Researcher: The target is a DUF6416 domain-containing protein from Saccharomonospora: MFADDDPVWEQHSGGRGHRDRPEWRCPDDLALAETFYGTVRGRAKVFLDVLIDHPGILLGVTDLHHLTGEDAFGTRRSVAGVVSGLHRAHRDSGRRYPFHWWGGDFVCYGMKPGVAELFRRAREGGAA

The starting nanobody, numbered sequentially rather than by an antibody scheme, is: EVQLVESGGGLVQAGGSLRLSCVASGIDIEYNFLAWYRQPPGNERDWVATIIRDFIFYADSVKGRFTVSRDNAKNTLYLQMNSLEPEDTATYYCWDDDNDIWGQGTLVTVSS

Predicted starting complex, target first:
């Protein structure tokens, strides 16, 4: 598990939407996280839930496929397609993506523990 | 300046084994995000494996047959390739994700 301040989160952070926006702040961005989480649907929400539940852990395609049991997570291309379902929520949030990815061709994904805690609260608050 | 130099390629029979090396300079291989890619003749580069600190990820086509390791004292990344198949024939490249630097490649030919 990588801590929030581990260099890993800044060493290889890909994607232009990743670095040009402010990070998610726990607890200050809770309302924004609730809106983000509530907007995301389908397999994109399944993807988020897996990352929220594995804070600070890097998950590859095989890990995502195993944890979800869904064929949509069976290849790097199909996972990238699932992740694209977050585009509108990300665009509207004014924040970085709540997760990171690595390896040029989207080899693995991870969520900082602090961001995972923020989204865990957002998910639970919506269920209350 | 970051440089990566692959070696260990050659001709091998199907079912055989081969170990590739990627010697790095200008970086500390222990902490950098490194990958192996391969380019089959007439095709695009395909991802093979990535090592990120304590995490190692493999493409489905090589999982169980290929193993990535590091020797920090030699600043060298390895790709151990077992149970080779003709479909593994390619030029193999080492890539440093941190600096976006590629090695020159080493050719592996697997004959049937």
């Amino acid at each position: 598990m990588f801590a929030d301040d581990d260099p890993v989160w800044e060493q290889h952070s890909g994607g232009r939407g990743h670095r040009d926006r402010p990070e998610w702040r726990c607890p200050d961005d809770l309302a924004l996280a609730e809106t983000f989480y509530g907007t995301v649907r389908g397999r994109a929400k399944v993807f988020l839930d897996v990352l929220i539940d594995h804070p600070g852990i890097l998950l590859g395609v095989t890990d995502l496929h195993h944890l979800t049991g869904e064929d949509a997570f069976g290849t790097r291309r199909s996972v990238a397609g699932v992740v694209s379902g977050l585009h509108r929520a990300h665009r509207d949030s004014g924040r970085r993506y709540p997760f990171h990815w690595w390896g040029g061709d989207f080899v693995c994904y991870g969520m900082k523990p602090g961001v995972a805690e923020l989204f865990r609260r957002a998910r639970e608050g919506g269920a209350a | 300046e970051v440089q990566l130099v692959e070696s260990g390629g050659g001709l091998v029979q199907a079912g055989g084994s081969l170990r590739l090396s990627c010697v790095a300079s200008g970086i500390d291989i222990e902490y950098n995000f490194l990958a192996w890619y391969r380019q089959p003749p007439g095709n695009e580069r395909d991802w093979v494996a990535t090592i990120i600190r304590d995490f190692i990820f493999y493409a489905d086509s090589v999982k169980g047959r290929f193993t990535v390791s590091r020797d920090n004292a030699k600043n060298t990344l390895y790709l151990q390739m077992n149970s080779l198949e003709p479909e593994d024939t390619a030029t193999y490249y080492c890539w440093d994700d941190d600096n976006d630097i590629w090695g020159q490649g080493t050719l592996v030919t697997v004959s049937s």

What is the site like?

Modeller: It includes target strands around Trp102 and Val107, loops around Phe2, Gln11 and Leu58, and parts of nearby helices. Every structure and binding outcome here is a prediction, with no measured affinity behind it.

Researcher: The first step pairs F33Y in CDR1 with R53P in CDR2. What happens?

Modeller: The pair is predicted to destabilize the complex. It adds a hydroxyl and removes a positive charge, but neither design has a reliable pose, so contacts cannot explain the result. The start remains the parent sequence, the best so far.

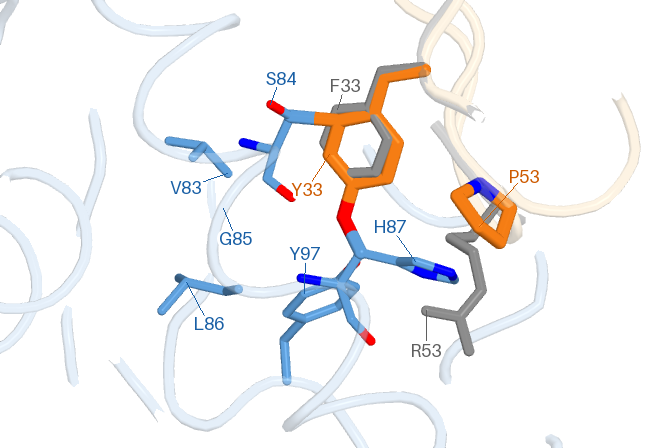
F33Y and R53P, with the old binder overlaid on the new pose near target Val83 to His87 and Tyr97; old side chains are gray, new ones orange and target residues blue. In every panel, a dashed line is a polar contact in that particular model; the discussion ignores those that don't recur across predictions.

Researcher: What about F55Y in CDR2 with W95D in CDR3?

Modeller: These are predicted to stabilize the complex, and both enter the parent sequence. A credible pose emerges, with Tyr55 against the target's hydrophobic Phe2 and Leu58, while Asp95 finds no lasting partner. Either mutation could be responsible.

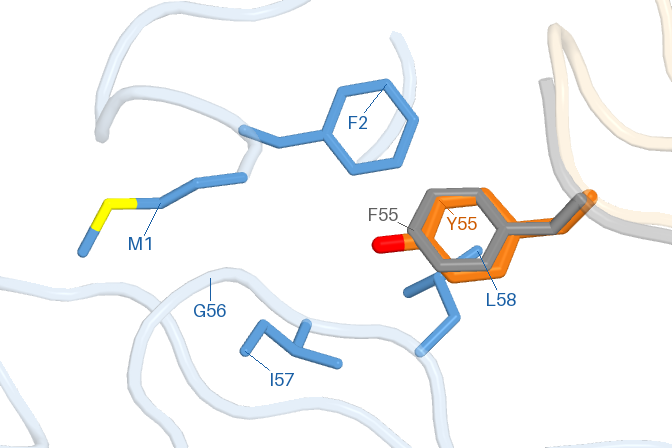
F55Y beside target Phe2, Ile57 and Leu58.

Researcher: And F57Q in CDR2 with D97L in CDR3?

Modeller: Strong destabilization is predicted, so neither stays. The parent's Phe57 lies against target Leu58, Gly60, Val107 and Cys108, whereas Asp97 only grazes target Gly103 and Gly104. The variant has no dependable pose. Polar glutamine probably suits that greasy patch poorly, though Leu97 may contribute.

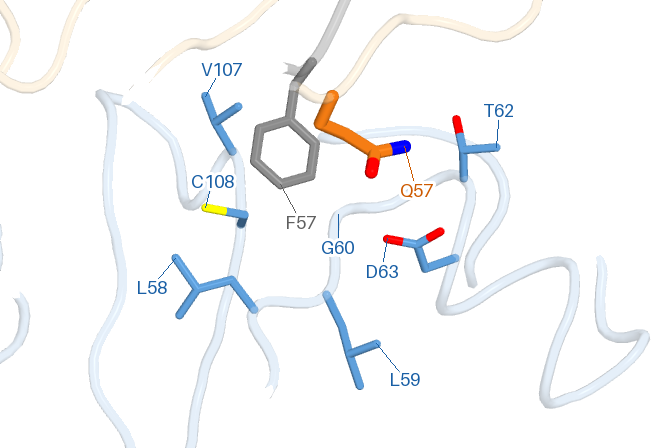
F57Q near target Leu58, Gly60, Val107 and Cys108.

Researcher: What does F57K do alone?

Modeller: It is predicted to destabilize the complex greatly and is dropped. One mutation here is enough to leave the pose uncertain. Lysine presumably cannot replace the ring's broad nonpolar surface, and burying its charge would be costly.

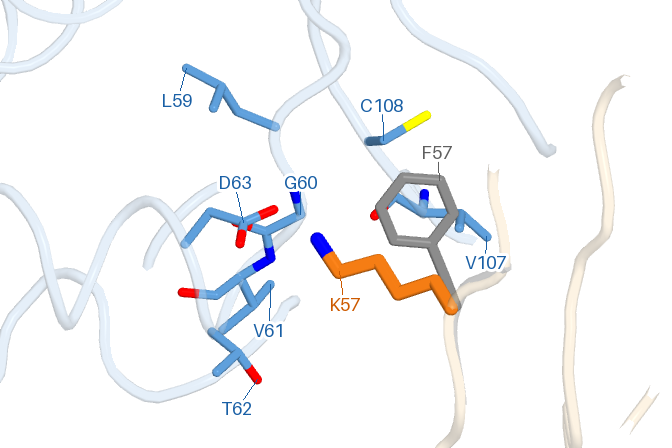
F57K overlaid on the parent's pose, near target Gly60, Val107 and Cys108.

Researcher: How do R53D and D97I fare?

Modeller: They are predicted to destabilize the complex severely and are discarded. The parent's Arg53 rests on target Phe2 and forms a salt bridge with target Asp6, which aspartate would likely repel. No reliable pose remains, and the effect of exchanging the lightly engaged Asp97 for isoleucine cannot be separated out.

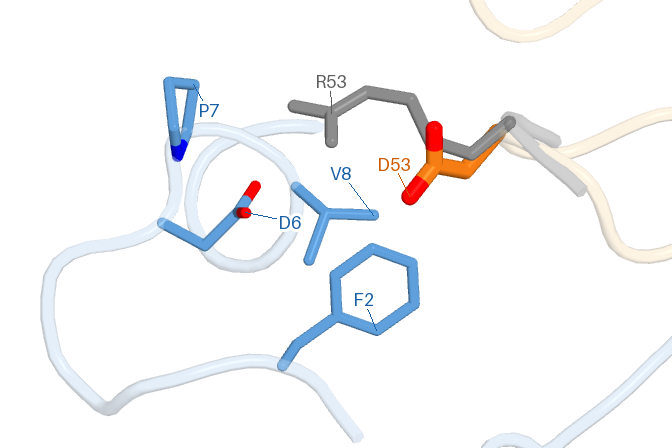
R53D overlaid on the parent's pose, near target Phe2 and Asp6.

Researcher: What about R53Q by itself?

Modeller: The prediction is a much less stable complex, so Arg53 stays. Glutamine can donate hydrogen bonds, but it is shorter and cannot form the salt bridge with target Asp6. The pose becomes unreliable, suggesting that polarity is not enough.

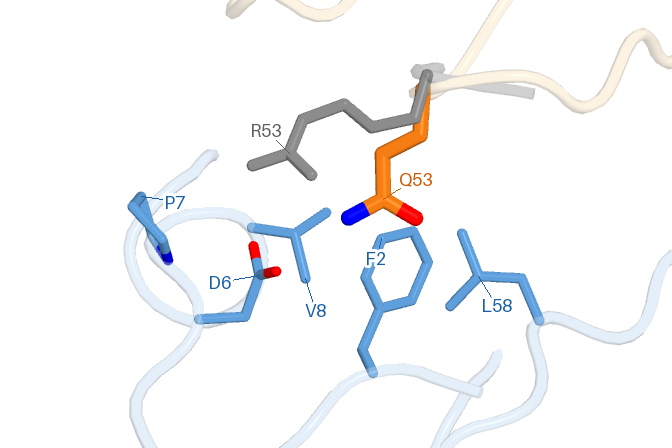
R53Q overlaid on the parent's pose, near target Phe2, Asp6 and Leu58.

Researcher: And R53G?

Modeller: This is also predicted to destabilize the complex heavily, without a convincing pose, and is dropped. Glycine offers neither a charge for target Asp6 nor a side chain to cover target Phe2.

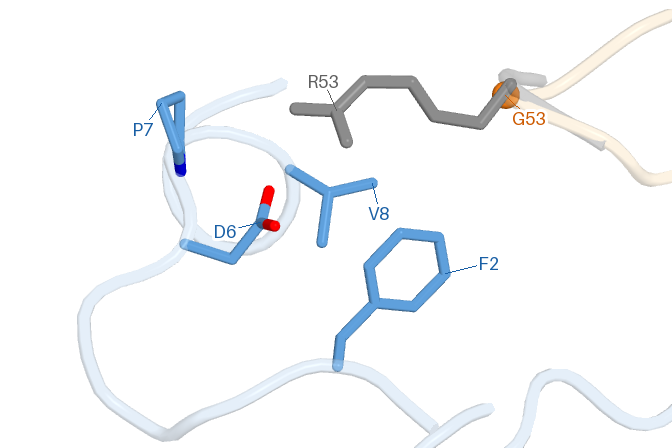
R53G overlaid on the parent's pose, near target Phe2 and Asp6.

Researcher: What does F33P do in CDR1?

Modeller: It is predicted to stabilize the complex and joins the parent sequence. Phe33 lay against target Trp102 and Gly103; Pro33 meets target Gln11 instead. Its compact ring may fit better or stiffen the loop, though the contacts alone do not explain the gain.

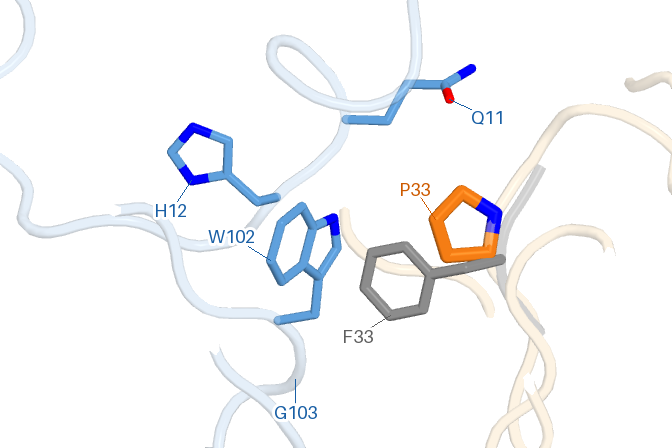
F33P among target Gln11, His12, Trp102 and Gly103.

Researcher: How about N32S in CDR1 with Y55E?

Modeller: Together they are predicted to destabilize the complex sharply, and neither is kept. In the parent, Asn32 hydrogen-bonds to target Gln11, and Tyr55 covers target Phe2, Ile57 and Leu58. Serine may fall short, and glutamate brings charge to a hydrophobic surface. Either could explain why the pose is now uncertain.

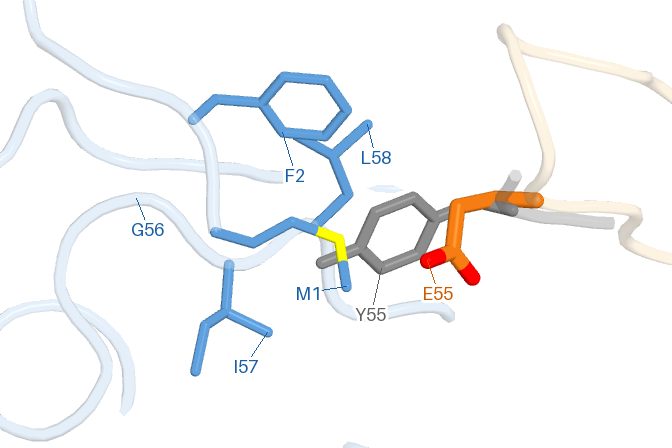
Y55E near target Phe2, Ile57 and Leu58.

Researcher: And Y55M with D97A?

Modeller: A large loss of stability is predicted, so the parent sequence stands. Met55 still reaches target Phe2 and Leu58 but misses Ile57, and the binder's Phe57 loses its contact with target Leu58. Ala97 brushes target His12 and Ser13, where Asp97 brushed Ser13 and Gly103. A flexible chain may support the hydrophobic cluster less well than a ring, but the mutations are not separated.

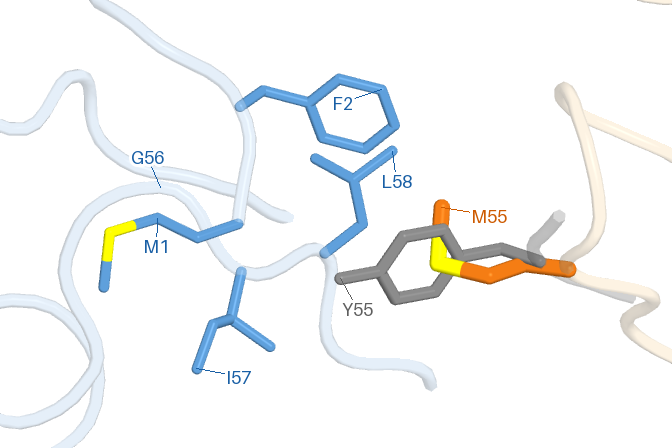
Y55M near target Phe2, Ile57 and Leu58.

Researcher: What happens with R53M and Y55Q?

Modeller: They are predicted to destabilize the complex greatly and are set aside, with no trustworthy pose. Methionine cannot reproduce the salt bridge to target Asp6, and glutamine lacks the ring that covered target Phe2, Ile57 and Leu58. Both losses plausibly count.

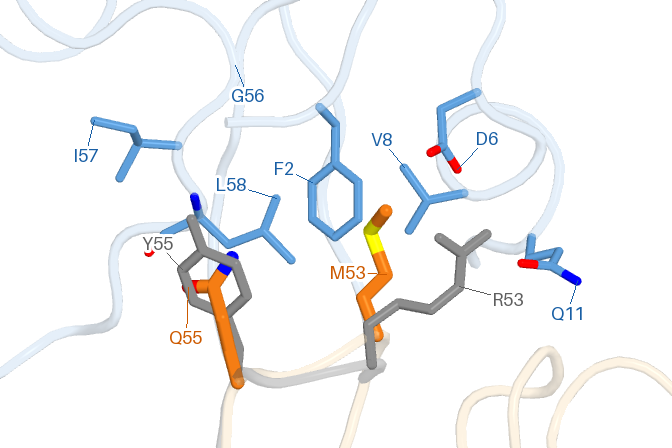
R53M and Y55Q overlaid on the parent's pose, near target Phe2, Asp6 and Leu58.

Researcher: And P33N with R53Y?

Modeller: The complex is predicted to be strongly destabilized, so neither carries forward. The pose is again doubtful. Asparagine replaces the rigid proline beside target Gln11, and tyrosine gives target Asp6 no countercharge. Losing arginine could suffice, judging by the single mutations there.

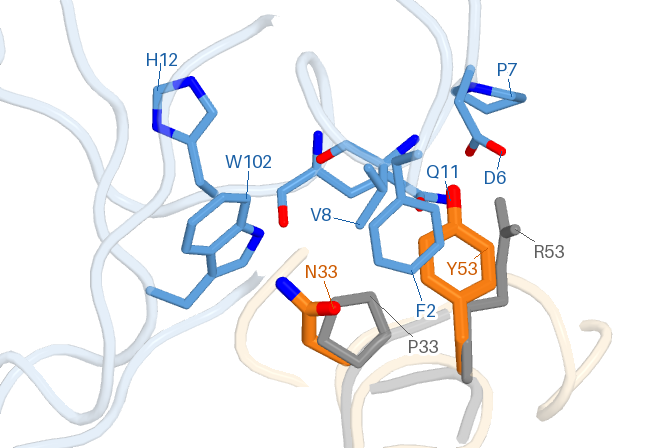
P33N and R53Y overlaid on the parent's pose, near target Phe2, Asp6 and Gln11.

Researcher: What do D95W and D97E do in CDR3?

Modeller: They are predicted to stabilize the complex greatly, and both enter the parent sequence. The restored Trp95 rests on target Gly103, where Asp95 had no steady contact. Asp97 only skimmed the surface, but Glu97 lies against target His12, Ser13 and Trp102, hydrogen-bonding to the Ser13 side chain and the backbones of Ser13 and Gly103. Its extra methylene probably brings the carboxylate within reach, though the credit is shared.

Elsewhere, the binder's Pro33 gains target Trp102 and its framework Tyr37 hydrogen-bonds to target Asp105, while its Tyr31 loses a backbone hydrogen bond to target Gln11.

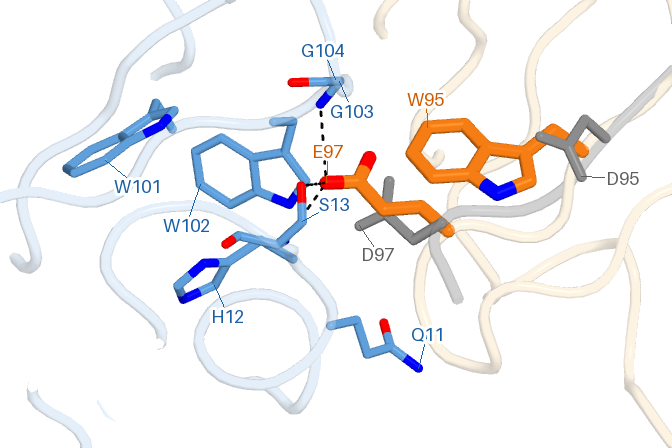
D95W and D97E near target His12, Ser13, Trp102 and Gly103.

Researcher: How about Y31A in CDR1 with D98T in CDR3?

Modeller: Stabilization is predicted, and both are kept. Tyr31 scarcely met target Gln11, whereas Ala31 makes a backbone hydrogen bond to it. Thr98 retains Asp98's contact with Gln11 and adds a backbone hydrogen bond to target Arg16. Since both bonds use the binder's backbone, the new side chains may help by letting the loops settle closer.

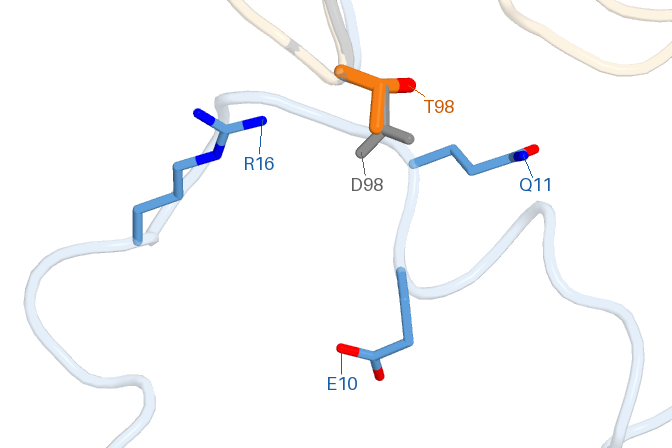
D98T near target Glu10, Gln11 and Arg16.

Researcher: What about N32F with P33F?

Modeller: The pair is predicted to destabilize the complex substantially and is dropped. Phe32 loses Asn32's faint contact with target Gln11. Phe33 touches more than proline did, adding target Val8 and His12 to Gln11 and Trp102. However, the binder's Trp95 leaves target Gly103, and its Glu97, while gaining packing against Gly103, loses its packing and backbone bond with target Ser13. The added bulk seems to displace CDR3.

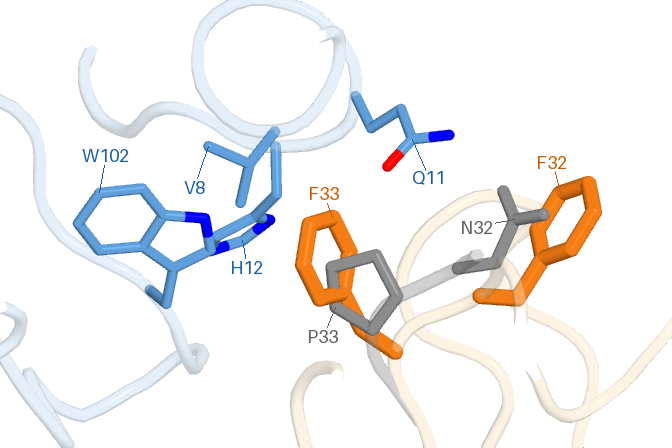
N32F and P33F near target Val8, Gln11, His12 and Trp102.

Researcher: And W95Y?

Modeller: It is predicted to leave stability about unchanged, so the parent sequence keeps Trp95. Tyrosine gives up the contact with target Gly103, while the binder's Asn32 gains a hydrogen bond to target Gln11. Either these offset each other or the tryptophan contact matters little.

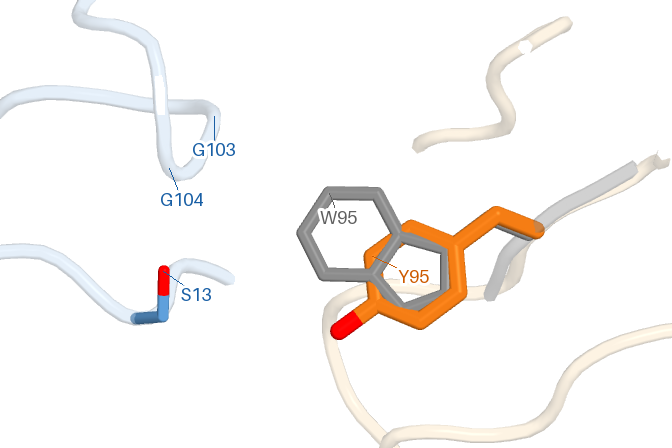
W95Y near target Ser13, Gly103 and Gly104.

Researcher: Which design comes out best overall?

Modeller: The one carrying Y31A, F33P, F55Y, D97E and D98T, which is predicted to form a far more stable complex than the start, with a confidently modelled interface: EVQLVESGGGLVQAGGSLRLSCVASGIDIEANPLAWYRQPPGNERDWVATIIRDYIFYADSVKGRFTVSRDNAKNTLYLQMNSLEPEDTATYYCWDETNDIWGQGTLVTVSS

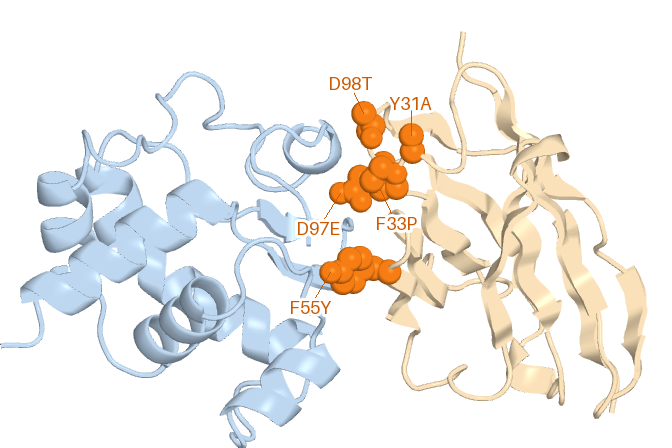
The final complex, with the target pale blue, the binder pale orange and side chains differing from the start as orange spheres.

Researcher: What does this target want from a binder?

Modeller: In CDR2, the predictions favor arginine at 53 for target Asp6 and Phe2, tyrosine at 55 over target Phe2, Ile57 and Leu58, and phenylalanine at 57 against target Leu58, Val107 and Cys108. Single mutations support 53 and 57; the evidence for 55 comes from pairs. The binder's Trp47, Thr50 and Ile52 extend this packing, and its Tyr37 and Lys63 hydrogen-bond to target Asp105 and Thr62, respectively, though none of these was varied.

In CDR3, they favor glutamate at 97, reaching target Ser13 and Gly103, with tryptophan or tyrosine at 95. Around target Gln11, they favor compact binder residues: Ala31, Pro33 and Thr98. They argue against replacing the binder's Arg53, putting polar or charged side chains at 55 or 57, and crowding 32 and 33 with a pair of aromatic rings.